Target, a tetratricopeptide repeat-containing protein from Enterobacterales: MKKKIDTLREYAMNEDWHTAIKLAASFPRLGNEKIAITRAKEALVRPDFQIQLGRNPDLLLAEGIKALRNKYSF

Starting binder, a nanobody: QVQLQESGGGLVQPGGSLRLSCIASGRTSSISFMGWFRQVPGKERTFVSGIRFSENGLYYVNSVKGRFTISRDRAKNTVYLQMNSLKPEDTAVYYCAALDGRTADNYWGQGTQVTVSS

Computed backbone of the complex, before any changes:
Amino acid sequence: MKKKIDTLREYAMNEDWHTAIKLAASFPRLGNEKIAITRAKEALVRPDFQIQLGRNPDLLLAEGIKALRNKYSF
Amino acid sequence: QVQLQESGGGLVQPGGSLRLSCIASGRTSSISFMGWFRQVPGKERTFVSGIRFSENGLYYVNSVKGRFTISRDRAKNTVYLQMNSLKPEDTAVYYCAALDGRTADNYWGQGTQVTVSS
């Protein structure tokens, strides 16, 4: 877990948010940010499916990035 | 830092048409997406149509394809939603949304009511 957190921080510092979201979505305890991070990951891997559900992938990604920043103080 | 103002809502009979407009003002230079969501009381907002600015990608939910057309006037920072062949199930409050691609902040208008009723 500490190794993965350090890796996550490096992706966030480099503004590689796509990779950061995919990594964070694999974490076992995401707390209050779980829904936003999970939806952001799904928006990256299945954007057309999210549109069919009435969601927008760009907004979902933005919400996931803000959730990462909030949860880990980036 | 971005303000969105919708207009063009109203009451229309089934089969009718409306044209919604959304004007963005303020710090608009890094907006990467603008589009429309709609909300029926007691339900969450759902995506209707939008434009991703980088590739000028046009997106529609399946229930409005062929009836709604999204477009933009880059010079006016304005996005339009032409809604044709309106049905009672299109009745909702329509919200304009914009995404700042640099900050990941999203912005919403106050909403405009669209009512389709005979």
């Amino acid at each position: 877990m500490k190794k993965k957190i350090d890796t996550l921080r490096e992706y966030a510092m480099n503004e590689d948010w796509h990779t950061a979201i995919k990594l964070a979505a694999s974490f076992p305890r995401l707390g209050n940010e779980k829904i936003a991070i999970t939806r952001a990951k799904e928006a990256l891997v299945r954007p057309d499916f999210q549109i069919q559900l009435g969601r927008n992938p760009d907004l979902l990604l933005a919400e996931g990035i803000k959730a990462l920043r909030n949860k880990y103080s980036f | 830092q971005v303000q969105l103002q919708e207009s063009g809502g109203g009451l229309v009979q089934p089969g009718g048409s409306l044209r919604l407009s959304c004007i963005a003002s303020g710090r608009t230079s890094s907006i990467s997406f603008m589009g429309w969501f709609r909300q029926v009381p007691g339900k969450e907002r759902t995506f209707v149509s939008g434009i991703r600015f980088s590739e000028n990608g046009l997106y529609y939910v399946n229930s409005v394809k062929g009836r709604f057309t999204i477009s933009r006037d880059r010079a006016k920072n304005t996005v339009y939603l032409q809604m044709n062949s309106l049905k009672p199930e299109d009745t909702a409050v329509y919200y304009c949304a914009a995404l700042d691609g640099r900050t990941a902040d999203n912005y919403w208008g106050q909403g405009t009511q669209v009512t389709v009723s005979s």

The site comprises the target's helical residues I51, Q52, P57, D58, L59, A62, E63, I65 and K66, and its loop residues G54, R55 and N56. Numbering is sequential along each chain, with no antibody scheme. All structures and outcomes here are computed, and none is measured. Each mutant is made from the running best, initially the starting binder, and compared with it.

## Mutant 1: L99S

The binder's L99, in CDR3, packs against target D58, L59 and A62. What would you expect from L99S?

Result: Expect weaker binding. No reliable pose emerges, and serine is probably too small and polar to cover this patch.

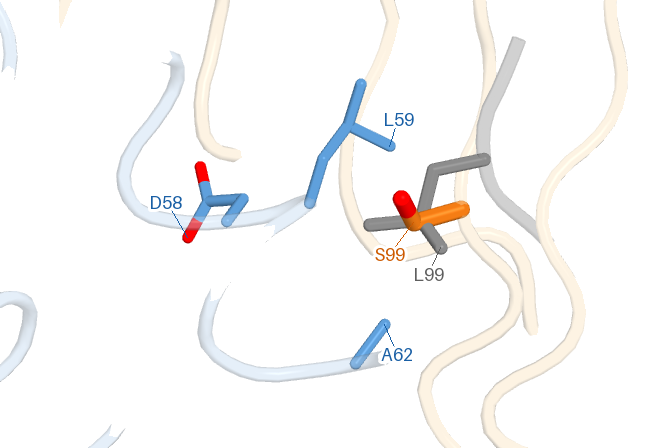
L99S beside target D58, L59 and A62, with the old side chain gray, the new one orange and target residues blue. Dashes in these pictures mark polar contacts in a single prediction; only those that persist from model to model count as bonds in the text.

## Mutant 2: F33H

The binder's F33, in CDR1, rests on target N56 and L59. Does F33H make the binder stickier?

Result: No, it is predicted to be far less sticky. Its placement is uncertain. Histidine keeps a ring, but perhaps one too polar to lie against a leucine.

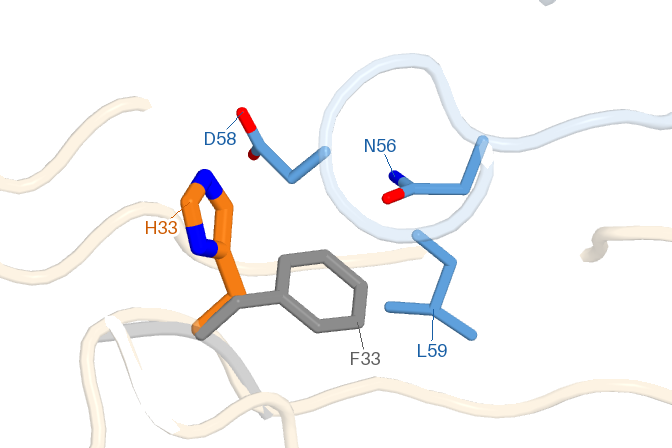
F33H overlaid on the earlier pose, near target N56, D58 and L59.

## Mutant 3: N106K

The binder's N106, in CDR3, only grazes target L59 and E63. Is N106K worse than the running best?

Result: No, it is predicted to bind better, and becomes the running best. Lysine packs against both residues and forms a salt bridge with E63. Its length and positive charge likely turn a marginal contact into a useful one.

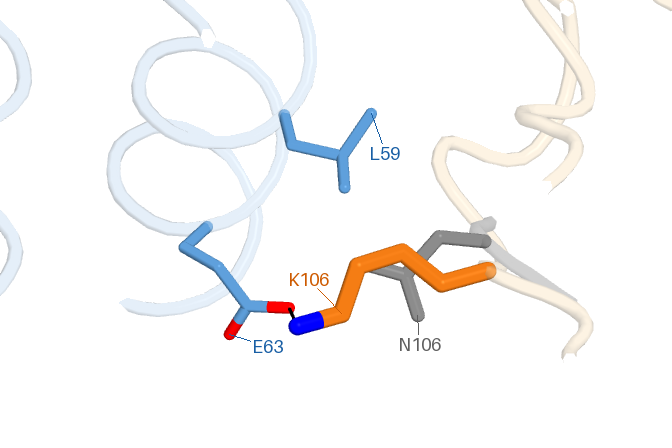
N106K with target L59 and E63.

## Mutant 4: K106R

The binder's K106 now lies along target L59 and pairs with E63. Does K106R gain or lose affinity?

Result: It loses much of its predicted affinity, and has no dependable pose. Since the charge is unchanged, the trouble may be the fit of arginine's broad, flat tip.

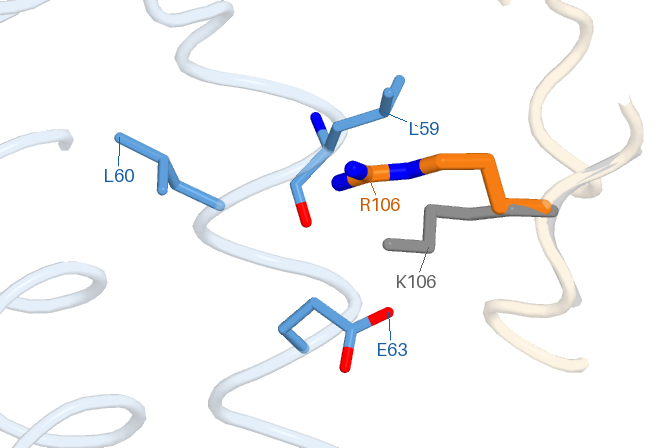
K106R overlaid on the earlier pose, near target L59, L60 and E63.

## Mutant 5: L99F

The binder's L99 covers target D58, L59 and A62. What is the verdict on L99F?

Result: Strongly detrimental in the prediction, which settles on no clear arrangement. Phenylalanine is hydrophobic too, so its larger, rigid ring is the likely obstacle.

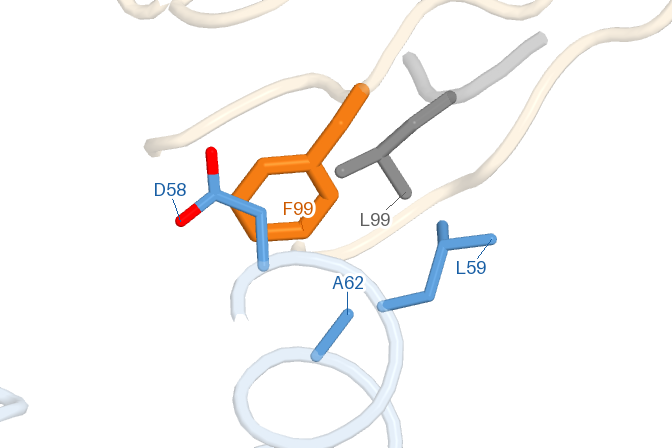
L99F with target D58, L59 and A62.

## Mutant 6: L99Q

What would you expect if the same binder leucine, against target D58, L59 and A62, undergoes L99Q?

Result: Expect much weaker binding. The complex cannot be modelled with confidence. Glutamine is near leucine in size, but its amide probably suits the nonpolar L59 and A62 poorly.

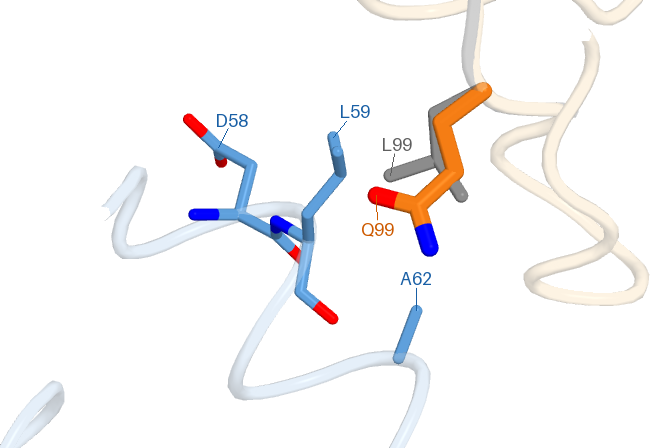
L99Q overlaid on the earlier pose, near target D58, L59 and A62.

## Mutant 7: F33L

The binder's F33 lays its ring against target N56 and L59. Does F33L make the binder stickier?

Result: No, far less sticky by prediction, with no trustworthy pose. Hydrophobicity alone seems insufficient here, and the flat ring may matter too.

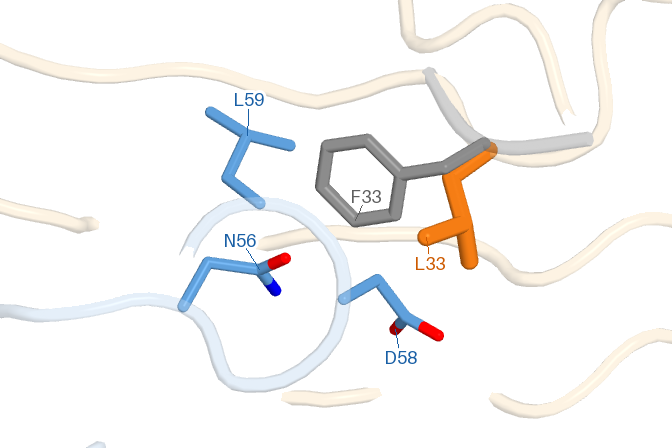
F33L overlaid on the earlier pose, near target N56, D58 and L59.

## Mutant 8: R52H

The binder's R52, in CDR2, forms a salt bridge with target D58. Is R52H worse than the running best?

Result: Yes, it is predicted to be far worse, and its position on the target is unresolved. Histidine is shorter and mostly neutral, so it probably cannot sustain the bridge.

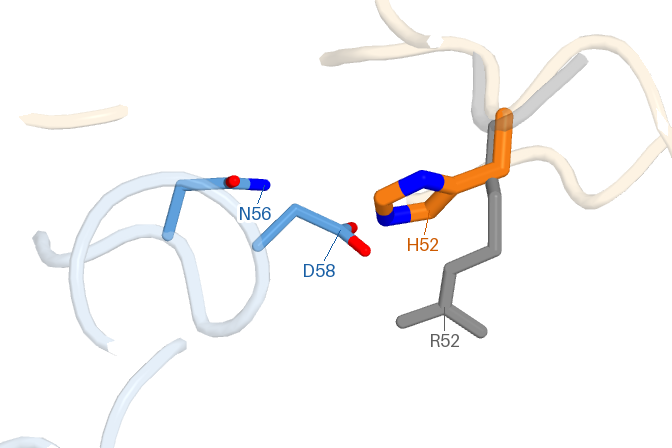
R52H overlaid on the earlier pose, near target N56 and D58.

## Mutant 9: D105W

The binder's D105, in CDR3, makes a salt bridge with target K66. Does D105W gain or lose affinity?

Result: It loses predicted affinity heavily, and no reliable pose remains. Tryptophan removes the negative charge and adds bulk, and either could be responsible.

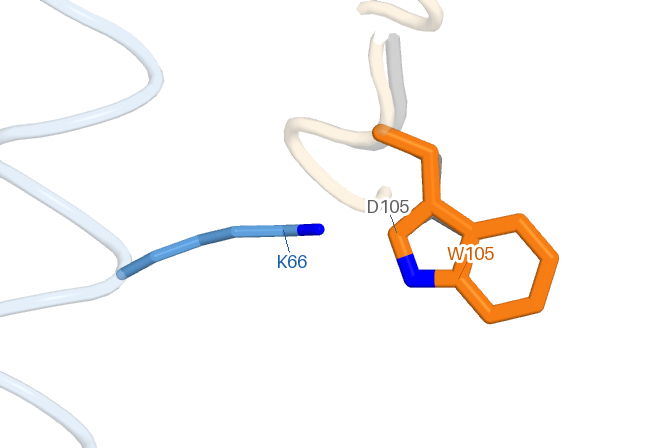
D105W overlaid on the earlier pose, near target K66.

## Mutant 10: L99K

The binder's L99 touches the target's acidic D58 as well as L59 and A62. What is the verdict on L99K?

Result: Strongly detrimental to predicted binding, with the pose left uncertain. Any attraction to D58 is probably outweighed by the cost of burying a charge beside nonpolar residues.

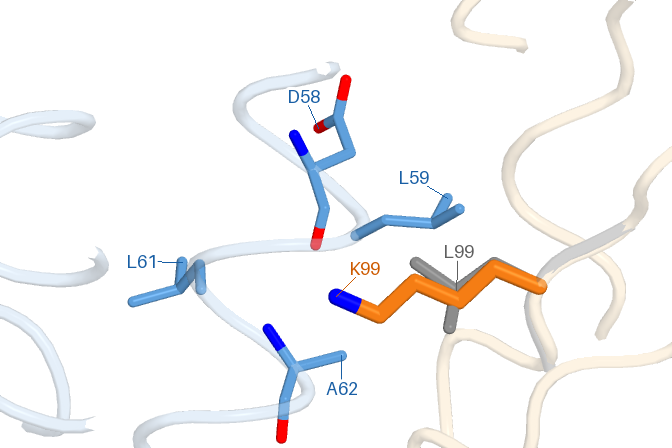
L99K overlaid on the earlier pose, near target D58, L59, L61 and A62.

## Mutant 11: A104L

In the running best, the binder's A104, in CDR3, contacts target A62 and K66. What would you expect from A104L?

Result: Expect much stronger binding, making this the running best. Leucine keeps both contacts and also reaches target I65, likely burying more hydrophobic helix surface. The gain comes even though the binder's framework W108 loses contact with target L59.

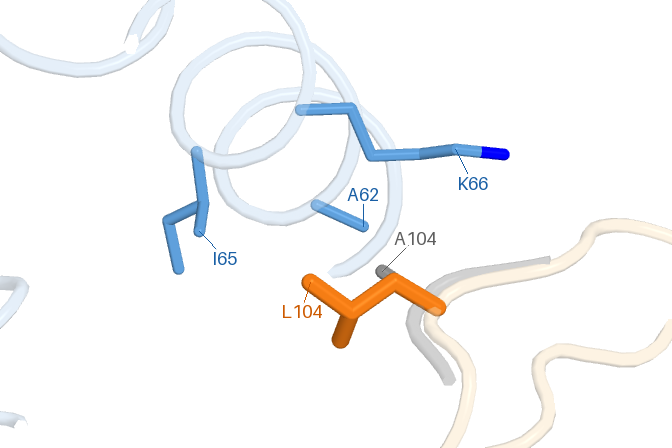
A104L with target A62, I65 and K66.

## Mutant 12: R52S

The binder's R52 pairs its charge with target D58. Does R52S make the binder stickier?

Result: No, it is predicted to be far less sticky, and no convincing pose is found. Serine has neither the charge nor, presumably, the reach to engage D58.

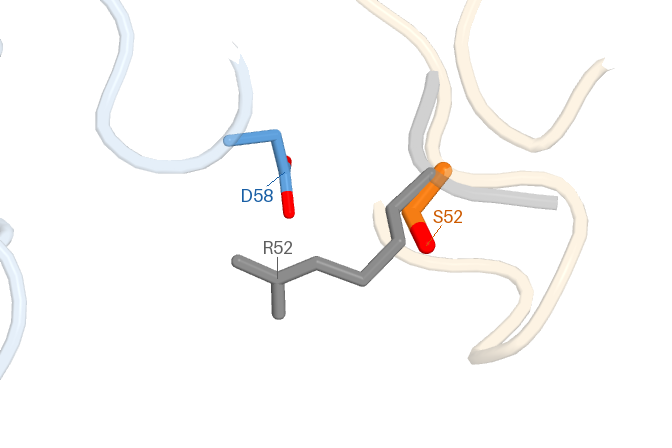
R52S overlaid on the earlier pose, near target D58.

## Mutant 13: Y59M

The binder's Y59, in CDR2, leans on target I51. Is Y59M worse than the running best?

Result: No, its predicted binding is better, and it is carried forward. Methionine still packs against I51, while the binder's F33 and R52 gain packing against target D58. A slimmer, flexible side chain may let these neighbours settle closer, though the contacts do not establish this.

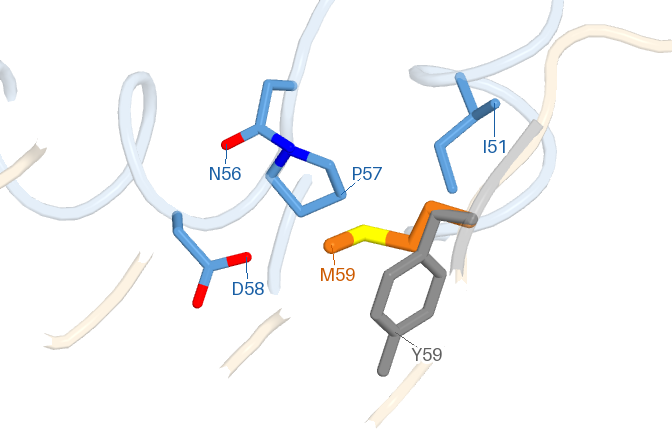
Y59M with target I51, N56, P57 and D58.

## Mutant 14: L104A

The binder's L104 spans target A62, I65 and K66. Does the reversion L104A gain or lose affinity?

Result: It loses predicted affinity. Alanine retains A62 and K66 but falls short of I65, supporting the idea that this extra reach explains leucine's advantage.

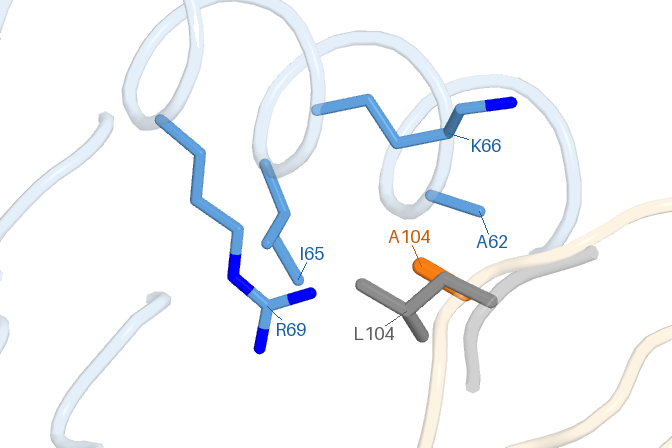
L104A with target A62, I65, K66 and R69.

## Mutant 15: F33T

The binder's F33 now rests on target N56 and D58. What is the verdict on F33T?

Result: Strongly detrimental as modelled, with no secure placement. Small, polar threonine probably cannot fill the space the ring occupies.

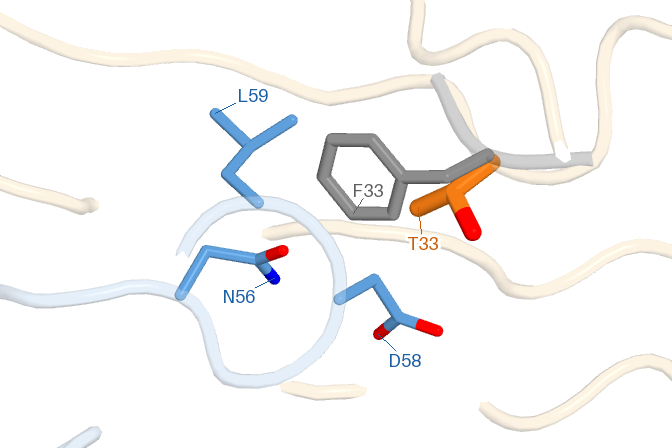
F33T overlaid on the earlier pose, near target N56, D58 and L59.

## Mutant 16: F33Y

Both target residues touching the binder's F33, N56 and D58, are polar. What would you expect from F33Y?

Result: Expect much weaker binding. Yet tyrosine hydrogen-bonds to target N56 and packs against N56, D58 and L59, and the binder's F37 gains contact with N56. These contacts do not explain the loss. The hydroxyl may crowd the site or be costly to strip of water.

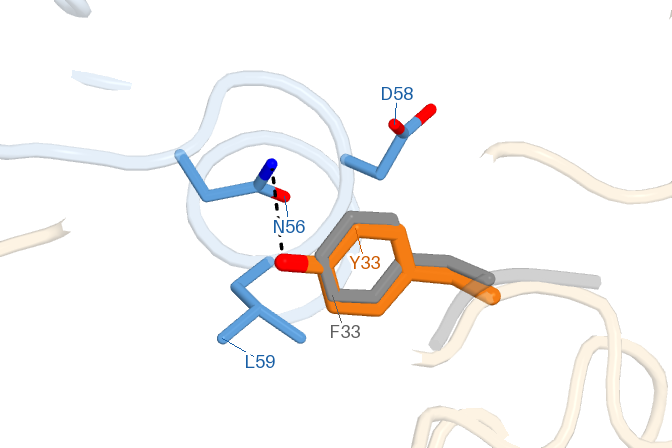
F33Y with target N56, D58 and L59.

## Mutant 17: F33P

The binder's F33 meets target N56 and D58 from CDR1. Does F33P make the binder stickier?

Result: No, it is computed to be far less sticky, and its pose is unreliable. Proline removes the aromatic surface and may also distort the binder's backbone.

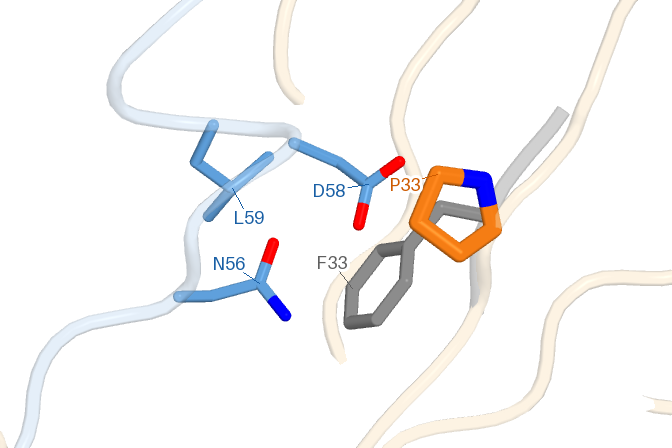
F33P overlaid on the earlier pose, near target N56, D58 and L59.

## Mutant 18: R52Q

The binder's R52 both packs against target D58 and forms a salt bridge with it. Is R52Q worse than the running best?

Result: Yes, it is predicted to be worse, though by less than histidine or serine were in their comparisons. Glutamine keeps the packing and hydrogen-bonds to D58, which seems to replace the charge pair only in part.

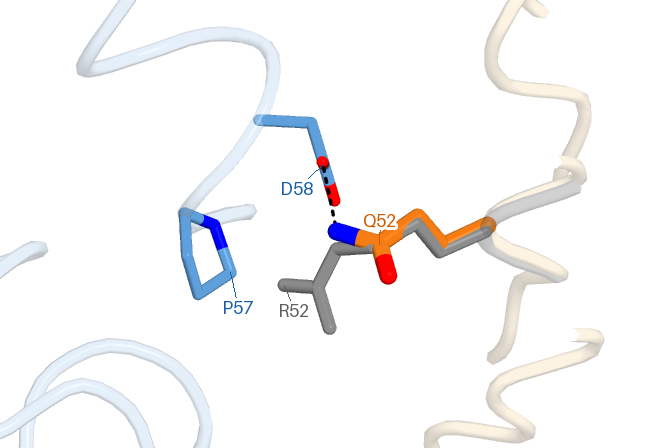
R52Q with target P57 and D58.

## Mutant 19: L99F

The binder's L99 still contacts target D58, L59 and A62, but the running best has acquired A104L/Y59M since this substitution was tried. Does L99F now gain or lose affinity?

Result: It again loses much of its predicted affinity. The binder adopts a different pose, with F99 against target I51, G54, R55 and N56. This suggests that the ring does not fit where leucine sits.

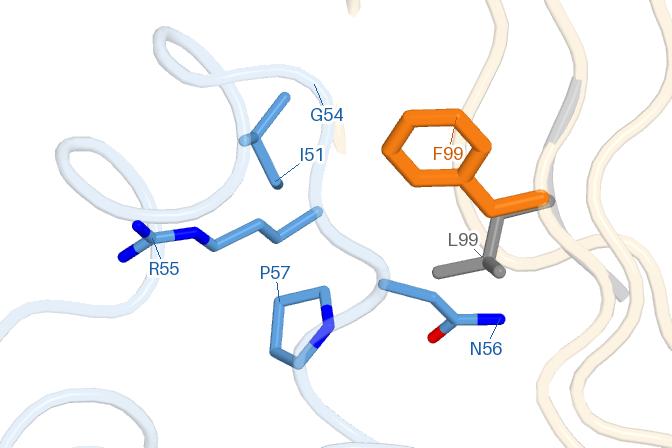
L99F with target I51, G54, R55, N56 and P57, the earlier binder overlaid on the mutant's pose.

## What this target wants

The overall best design carries Y59M/A104L/N106K. Its interface is modelled with confidence, and it is predicted to bind far better than the starting binder.

Final sequence: QVQLQESGGGLVQPGGSLRLSCIASGRTSSISFMGWFRQVPGKERTFVSGIRFSENGLMYVNSVKGRFTISRDRAKNTVYLQMNSLKPEDTAVYYCAALDGRTLDKYWGQGTQVTVSS

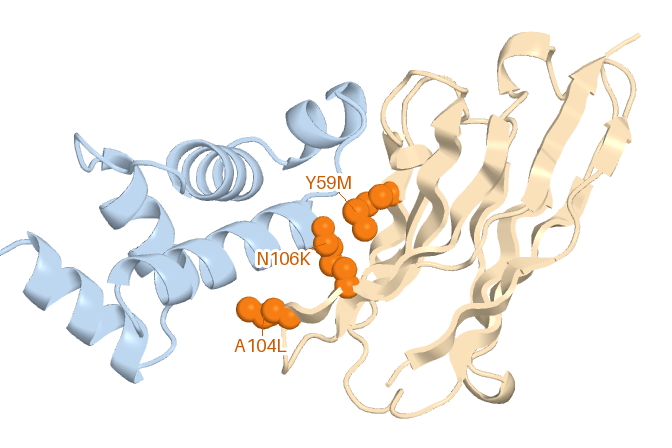
The final complex, with the target pale blue, the binder pale orange and the side chains that differ from the start as orange spheres.

The predictions favor a hydrophobic centre fitted closely by shape. The binder needs phenylalanine at 33, against target N56 and D58, and leucine at 99, against target D58, L59 and A62. Beside this centre, they prefer leucine to alanine at binder position 104, where it reaches target I65, and methionine to tyrosine at binder position 59, against target I51.

They also favor three charge pairs: binder R52 with target D58, binder D105 with target K66, and binder K106 with target E63. The framework adds contacts that no mutant tests. Binder F47 packs against target I51 and the G54 to N56 loop, with a backbone hydrogen bond to G54. Binder F37 meets target L59, and binder N62 hydrogen-bonds to target Q52.

The predictions argue against smaller or more polar residues at binder position 33, and against polar, charged or aromatic ones at 99. They also disfavor giving up the charge at 52 or placing tryptophan at 105. Even conservative substitutions call for caution, since F33Y and K106R both sharply weaken predicted binding.